Fitting a nanobody to an archaeal DUF4258 protein

The binder covers a mixed surface on an archaeal DUF4258 domain-containing protein: strands with hydrophobic and aromatic side chains, a neighbouring helix, and polar, charged loops.

Target: MEFVNKFNRNIRLTNERWKHITDTHPELQNLLNELGGALKEPEIVKNSVNNEDVVLFYRFYEHIYKGKYMCVVVKLNDELIITAYITDRIKRGEVVWKKN

Starting nanobody: EVQLVESGGGLVQPGGSLRLSCAASGRTSILEAMAWFRQAPGQEREFVAGIILDLDTTLYADSVRGRFTNSRDNSKNTLYLQMNSLRAEDTAVYYCAAMRLGSPLDPDDPEDYSYWGQGTLVTVSS

Every structure and effect described here comes from a structural model, so these are plausible predictions that no experiment has checked. Residues are numbered sequentially along each chain, without an antibody numbering scheme. Replacements are always in the nanobody, and each step is compared with the template, the best design so far.

Step 1. What does Thr57Ile/Asp108Gly do? Thr57, in CDR2, rests against target Lys75, while Asp108, in CDR3, hydrogen-bonds to target Ser48 and touches Val49. Result: the pair comes out ahead in the prediction and becomes the template. Ile57 still meets Lys75, and Gly108 bonds to Ser48 through its backbone. Isoleucine may suit the lysine's hydrocarbon stem, but either replacement could be responsible.

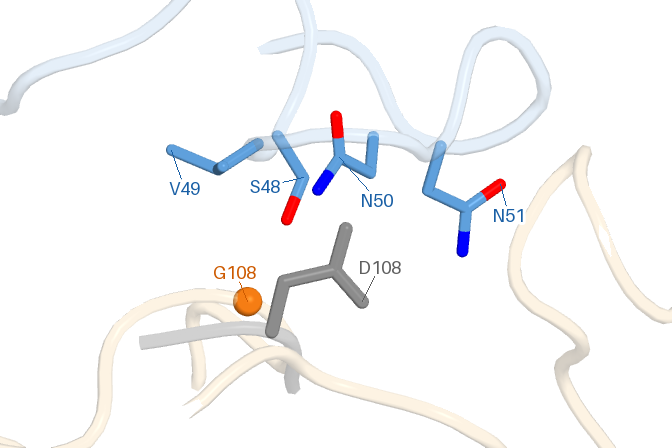
Asp108Gly beside target Ser48, Val49, Asn50 and Asn51, with the old side chain gray, the new residue orange and the target blue. Only one of the repeated predictions is pictured each time, with dashes for its possible hydrogen bonds; a bond that most other predictions lack is treated as absent in the text.

Step 2. How does Glu32Asp/Gly108Asp/Glu111Asp fare? Glu32, in CDR1, pairs with target Arg17 and hydrogen-bonds to His20. Gly108 holds target Ser48, and Glu111 pairs with target Arg89. Result: it is expected to hurt badly. Both salt bridges disappear, probably because aspartate has less reach than glutamate. Asp108's added bonds to the target backbone do not compensate.

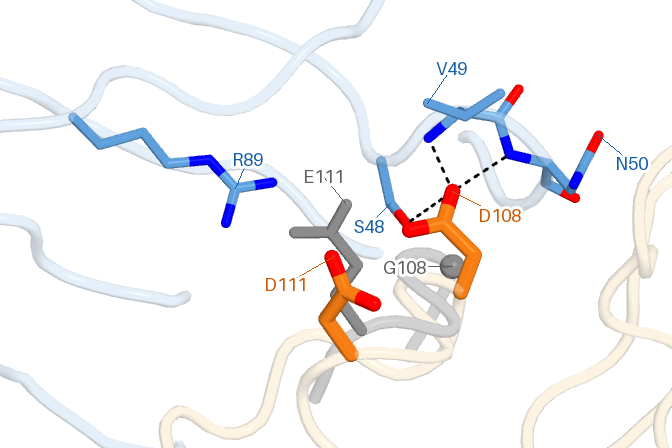
Gly108Asp and Glu111Asp with target Ser48, Val49, Asn50 and Arg89.

Step 3. What about Leu55Phe/Ser103Gly/Gly108Ser? Leu55 leans on target Arg17, Ser103 grazes target His25, and Gly108 bonds to target Ser48. Result: the variant falls far behind in the prediction. The model cannot place it reliably, so no contacts explain the drop, though crowding by phenylalanine is one possibility.

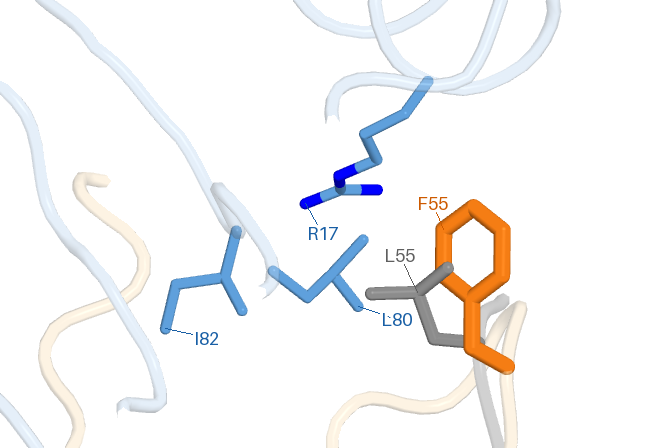
Leu55Phe laid onto the template's pose, near target Arg17, Leu80 and Ile82.

Step 4. What happens with Leu55Gly/Ser103Thr? Again, Leu55 lies against target Arg17 and Ser103 brushes target His25. Result: this is expected to help, and it becomes the template. Gly55 makes no lasting contact and Thr103 stays peripheral, but binder Asp54 gains a backbone bond to Arg17, and Ile57 shifts from target Lys75 to Leu80. Removing the leucine may let CDR2 settle differently.

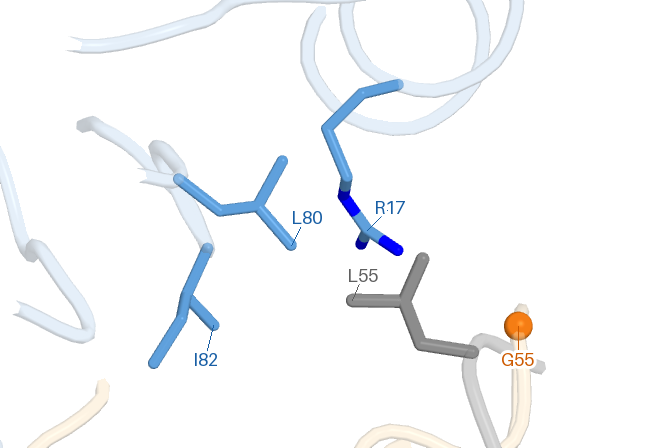
Leu55Gly with target Arg17, Leu80 and Ile82.

Step 5. Where does Asp54Glu/Thr103Ser/Gly108Asp lead? Asp54 forms a salt bridge and a backbone bond with target Arg17 and touches His20. Thr103 skims target His25, and Gly108 holds Ser48. Result: the prediction puts it behind. Glu54 loses the salt bridge despite keeping the charge, suggesting that length matters here. New hydrogen bonds from Ser103 and Asp108 are not enough.

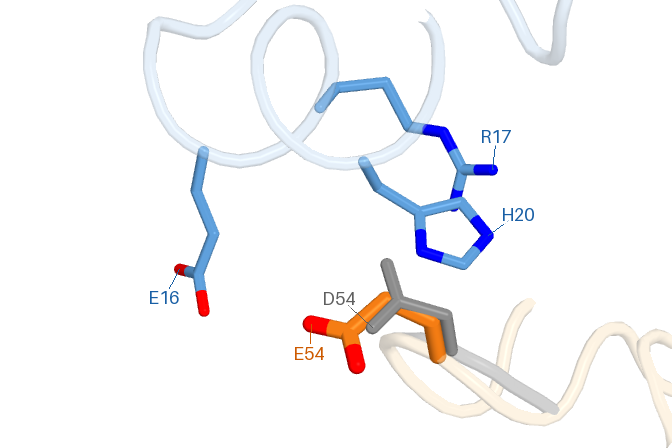
Asp54Glu with target Glu16, Arg17 and His20.

Step 6. What is the effect of Asp54Trp/Asp106Ile? Asp54 pairs with target Arg17. Asp106, in CDR3, hydrogen-bonds to target Ser48 and the Val49 backbone, and lies against Lys91. Result: the change is expected to hurt. Trp54 keeps the backbone bond but has no charge for Arg17, while Ile106 trades its hydrogen bonds for contact with target Leu56. Both sites seem to prefer polar partners.

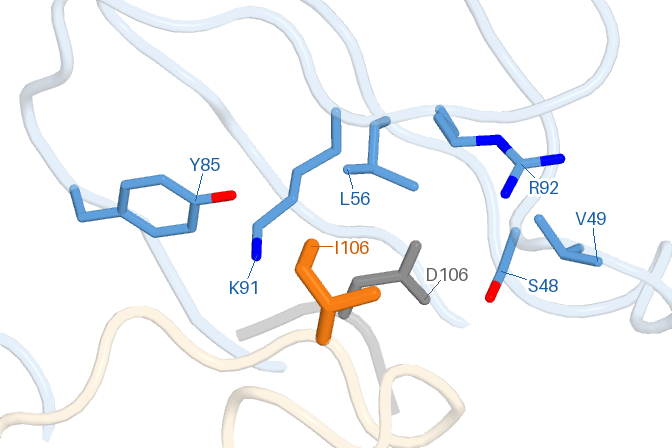
Asp106Ile with target Ser48, Val49, Leu56, Tyr85, Lys91 and Arg92.

Step 7. How does Leu105Arg/Gly108Trp compare? Leu105 touches target Thr83 and bonds to Tyr85 through its backbone, and Gly108 sits at target Ser48. Result: it lands far behind in the prediction. No dependable binding arrangement emerges. A charge against the strands or a bulky ring against the loop could each be disruptive.

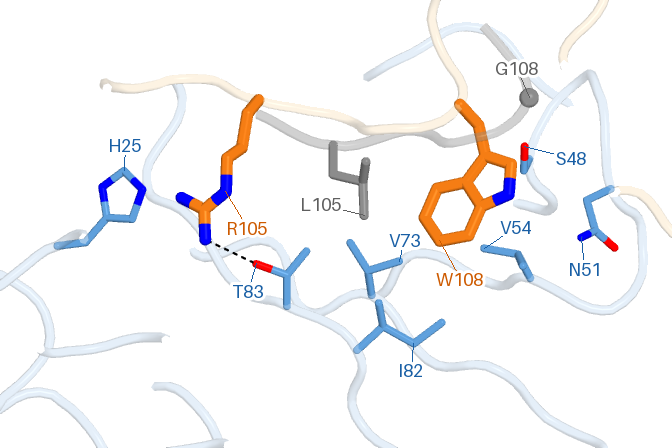
Leu105Arg and Gly108Trp with target His25, Ser48, Asn51, Val54, Val73, Ile82 and Thr83.

Step 8. What does Pro104Leu/Leu105Phe/Ser114Ala bring? Pro104 rests on target Tyr85 and makes a backbone bond to Lys91. Leu105 meets target Thr83 and Tyr85, and Ser114 has no stable partner. Result: the trio comes out ahead in the prediction and is the new template. Leu104 takes over Thr83, Phe105 lies against Tyr85, and binder Asp109 gains a salt bridge to Lys91. Contact between the aromatic side chains is a plausible contributor.

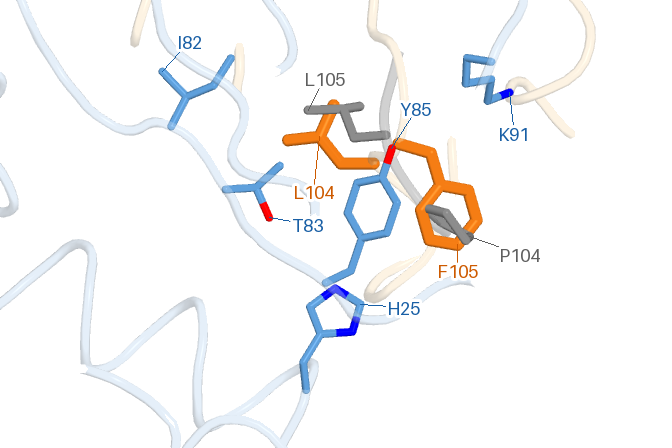
Leu105Phe and Pro104Leu with target His25, Ile82, Thr83, Tyr85 and Lys91.

Step 9. What follows from Met99Ile/Leu104Pro/Pro110Ala? Of these CDR3 residues, only Leu104 steadily touches the target, at Thr83. Result: the prediction is about level, so the template stays. Pro104 recovers its contacts with Tyr85 and Lys91 while binder Phe105 picks up Thr83, apparently an even exchange. Ile99 and Ala110 have no steady partners.

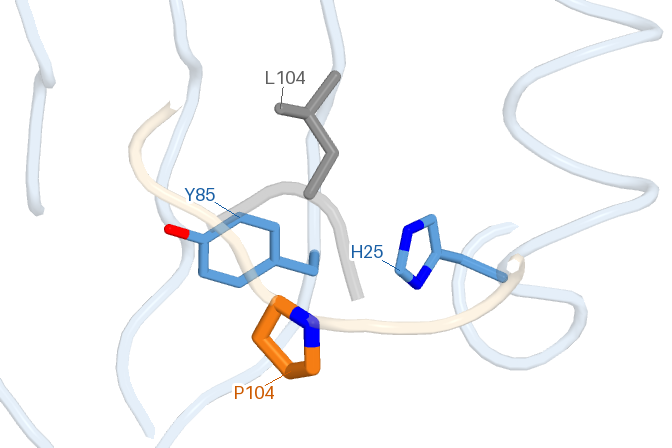
Leu104Pro near target His25 and Tyr85, with the template laid onto the new pose.

Step 10. How does Leu59Val/Gly102Arg/Asp106Ser do? Leu59 covers target Val54 and Lys75, Gly102 grazes target Thr24 and His25, and Asp106 bonds to target Ser48 and Val49. Result: it is expected to hurt considerably. Val59 keeps both partners and Arg102 makes only glancing contacts. Ser106 loses the Val49 bond, and binder Asp54 loses its salt bridge to Arg17, so the damage may be spread across the interface.

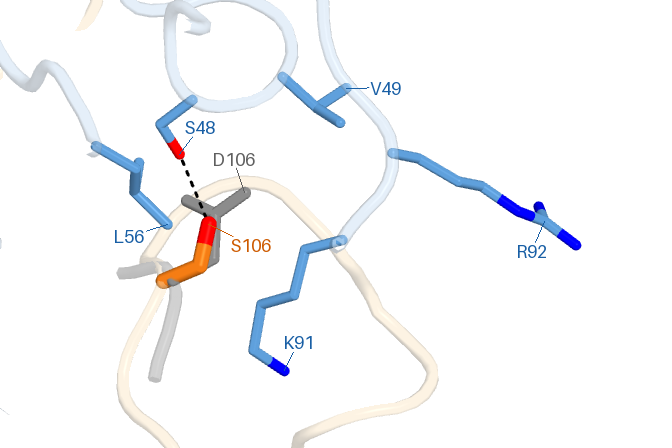
Asp106Ser with target Ser48, Val49, Leu56, Lys91 and Arg92.

Step 11. What does Leu104Pro/Pro110Ala do with Met99 left in place? Leu104 touches target Thr83, and Pro110 has no regular contact. Result: little change is expected, and the template is kept. Pro104 again meets Tyr85 and Lys91, while binder Phe105 moves from Tyr85 to Ile82 and Thr83. The likeness to step 9 suggests that Met99Ile matters little, and both steps hint that step 8's gain does not depend on Leu104.

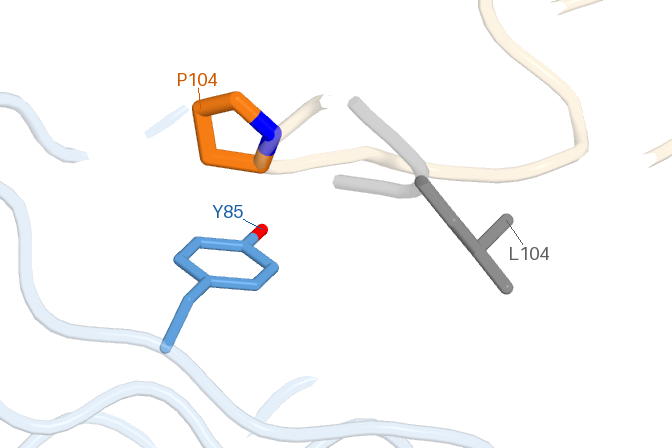
Leu104Pro beside target Tyr85, with the template laid onto the new pose.

Step 12. What comes of Leu101Asn/Asp106Asn/Glu111Asp? Leu101 rests against target Thr24, Asp106 bonds to target Ser48 and Val49 beside Lys91, and Glu111 just reaches target Arg92. Result: the variant comes out behind in the prediction. Asn101 and Asp111 lose touch with the target, and binder Asp54 loses its salt bridge. Asn106 keeps Ser48 and swaps Val49 for the Arg92 backbone, but lacks the negative charge that probably suits Lys91.

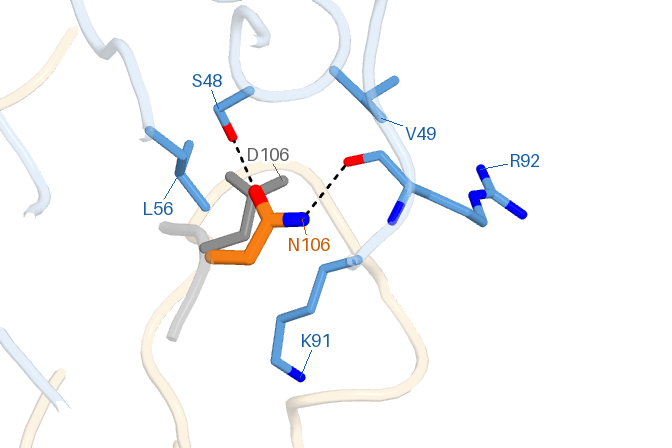
Asp106Asn with target Ser48, Val49, Leu56, Lys91 and Arg92.

Step 13. What about Ile57Phe/Leu101Val? Ile57 now nestles among target Arg17, Leu80 and Ile82, and Leu101 touches target Thr24. Result: the pair is expected to hurt substantially. Phe57 loses Ile82, Val101 no longer holds Thr24, and binder Asp54 ends up near the like-charged target Glu16. Hydrophobic character alone seems insufficient without the matching shape.

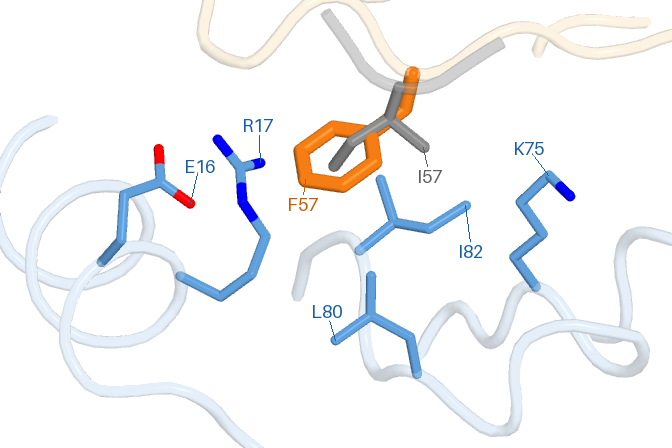
Ile57Phe with target Glu16, Arg17, Lys75, Leu80 and Ile82.

Step 14. How does Leu104His/Asp112Glu turn out? Leu104 contacts target Thr83, and Asp112 forms a salt bridge with target Lys91. Result: it trails the template in the prediction. Glu112 preserves the bridge, while His104 lies against target Tyr85 and Thr87. Binder Phe105 leaves Tyr85 and Asp54 loses its bridge to Arg17. The latter may matter more, since Phe105 also leaves Tyr85 in step 11 without a penalty.

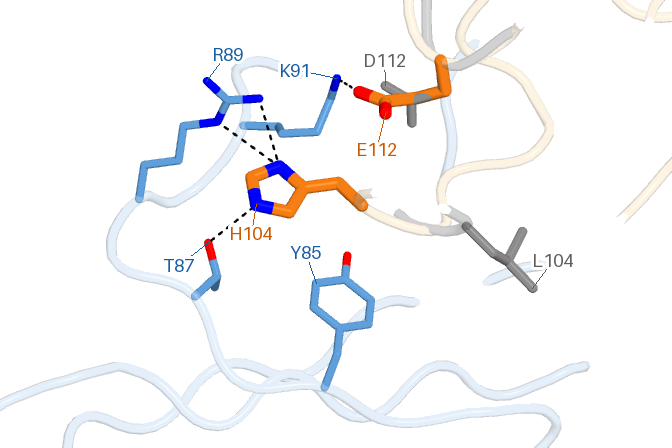
Leu104His and Asp112Glu near target Tyr85, Thr87, Arg89 and Lys91, with the template laid onto the new pose.

Step 15. What does Phe105Val/Pro107Asn change? Phe105 lies against target Tyr85 and bonds to it through the backbone, and Pro107 covers target Val54. Result: the prediction leaves it far behind. Its placement is too uncertain to read contacts from. Valine offers less surface and asparagine gives up proline's nonpolar, rigid ring, either of which could unsettle CDR3.

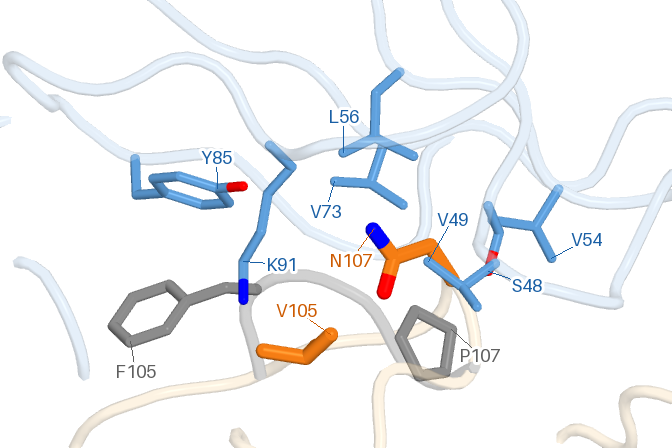
Pro107Asn and Phe105Val laid onto the template's pose, near target Ser48, Val49, Val54, Leu56, Val73, Tyr85 and Lys91.

Step 16. What happens with Ile57Thr/Phe105Leu? Both restore starting residues, where Ile57 meets target Arg17, Leu80 and Ile82 and Phe105 meets target Tyr85. Result: this is expected to hurt a great deal. Thr57 only skims Lys75, Leu80 and Ile82, whereas Leu105 keeps the Tyr85 contact and bond and adds Lys91. The emptier hydrophobic patch is a likely cause, though the lost aromatic ring may contribute.

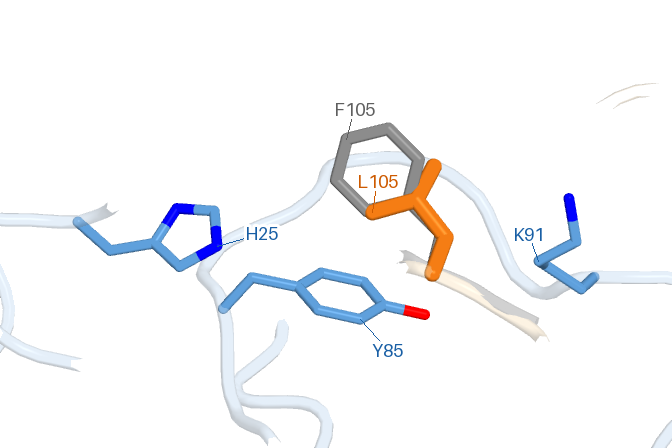
Phe105Leu with target His25, Tyr85 and Lys91.

Step 17. Where does Leu101Pro/Phe105Ile land? Leu101 rests on target Thr24, and Phe105 both touches and bonds to target Tyr85. Result: it comes out far behind in the prediction. Pro101 loses Thr24, and Ile105 touches Tyr85 and Lys91 without the backbone bond. Proline and a beta-branched side chain both restrict the backbone, which may distort the loop.

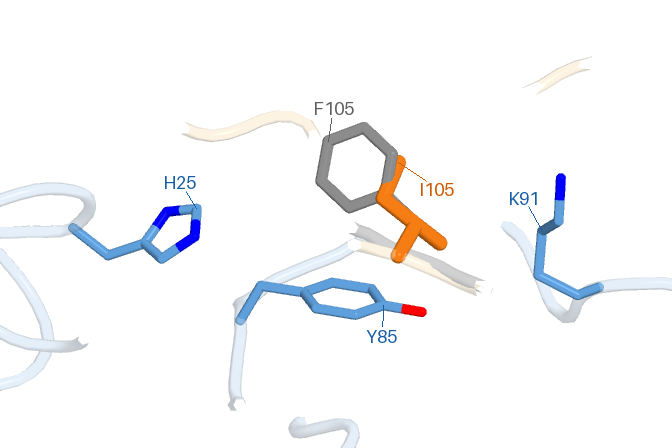
Phe105Ile with target His25, Tyr85 and Lys91.

Step 18. What is the effect of Asp106Ala/Gly108Arg/Asp109Asn? Asp106 bonds to target Ser48 and Val49, Gly108 bonds to Ser48, and Asp109 pairs with target Lys91. Result: the combination is expected to hurt severely. The model finds no trustworthy arrangement. Removing two negative charges and adding a positive one probably sits poorly beside Lys91.

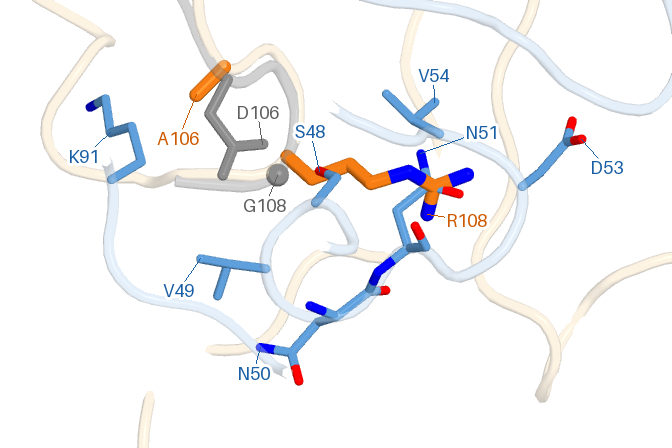
Asp106Ala and Gly108Arg laid onto the template's pose, near target Ser48, Val49, Asn50, Asn51, Asp53, Val54 and Lys91.

The best design is the template from step 8, carrying Leu55Gly/Thr57Ile/Ser103Thr/Pro104Leu/Leu105Phe/Asp108Gly/Ser114Ala. It comes out far ahead of the start in the prediction, with a confidently modelled interface.

Final nanobody: EVQLVESGGGLVQPGGSLRLSCAASGRTSILEAMAWFRQAPGQEREFVAGIILDGDITLYADSVRGRFTNSRDNSKNTLYLQMNSLRAEDTAVYYCAAMRLGTLFDPGDPEDYAYWGQGTLVTVSS

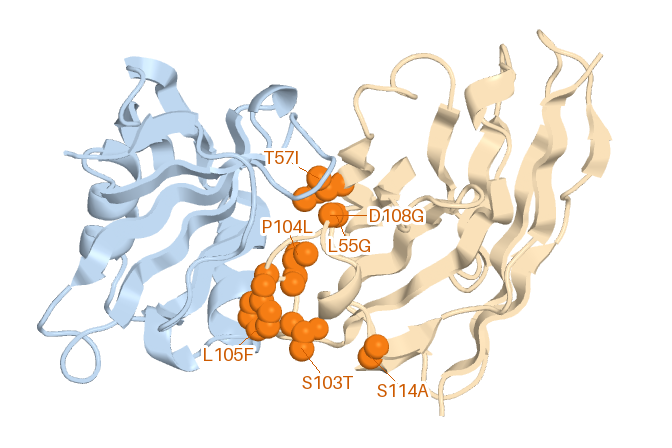
The final complex, with the target pale blue, the binder pale orange and side chains that differ from the start as orange spheres.

What does this target want from a binder? Replacements always come in groups here, so single-position preferences are inferences. Along the helix, the predictions favor binder Asp54 against target Arg17, Glu32 at His20 and Leu101 at Thr24. Over the strands, they favor fitted hydrophobic side chains: Ile57 on target Leu80 and Ile82, Leu59 and Pro107 on Val54, and Phe105 near Tyr85, with leucine or proline at binder position 104. At the target's loops, they favor binder Asp106 and Gly108 bonding to Ser48, and Asp109 and Asp112 pairing with Lys91.

The predictions argue against stripping negative charge from this part of CDR3, adding bulk at binder positions 55 and 108, or shrinking Leu101 and Phe105. Even swaps between aspartate and glutamate deserve caution, since at binder positions 32 and 54 they keep the charge yet lose the modelled salt bridge.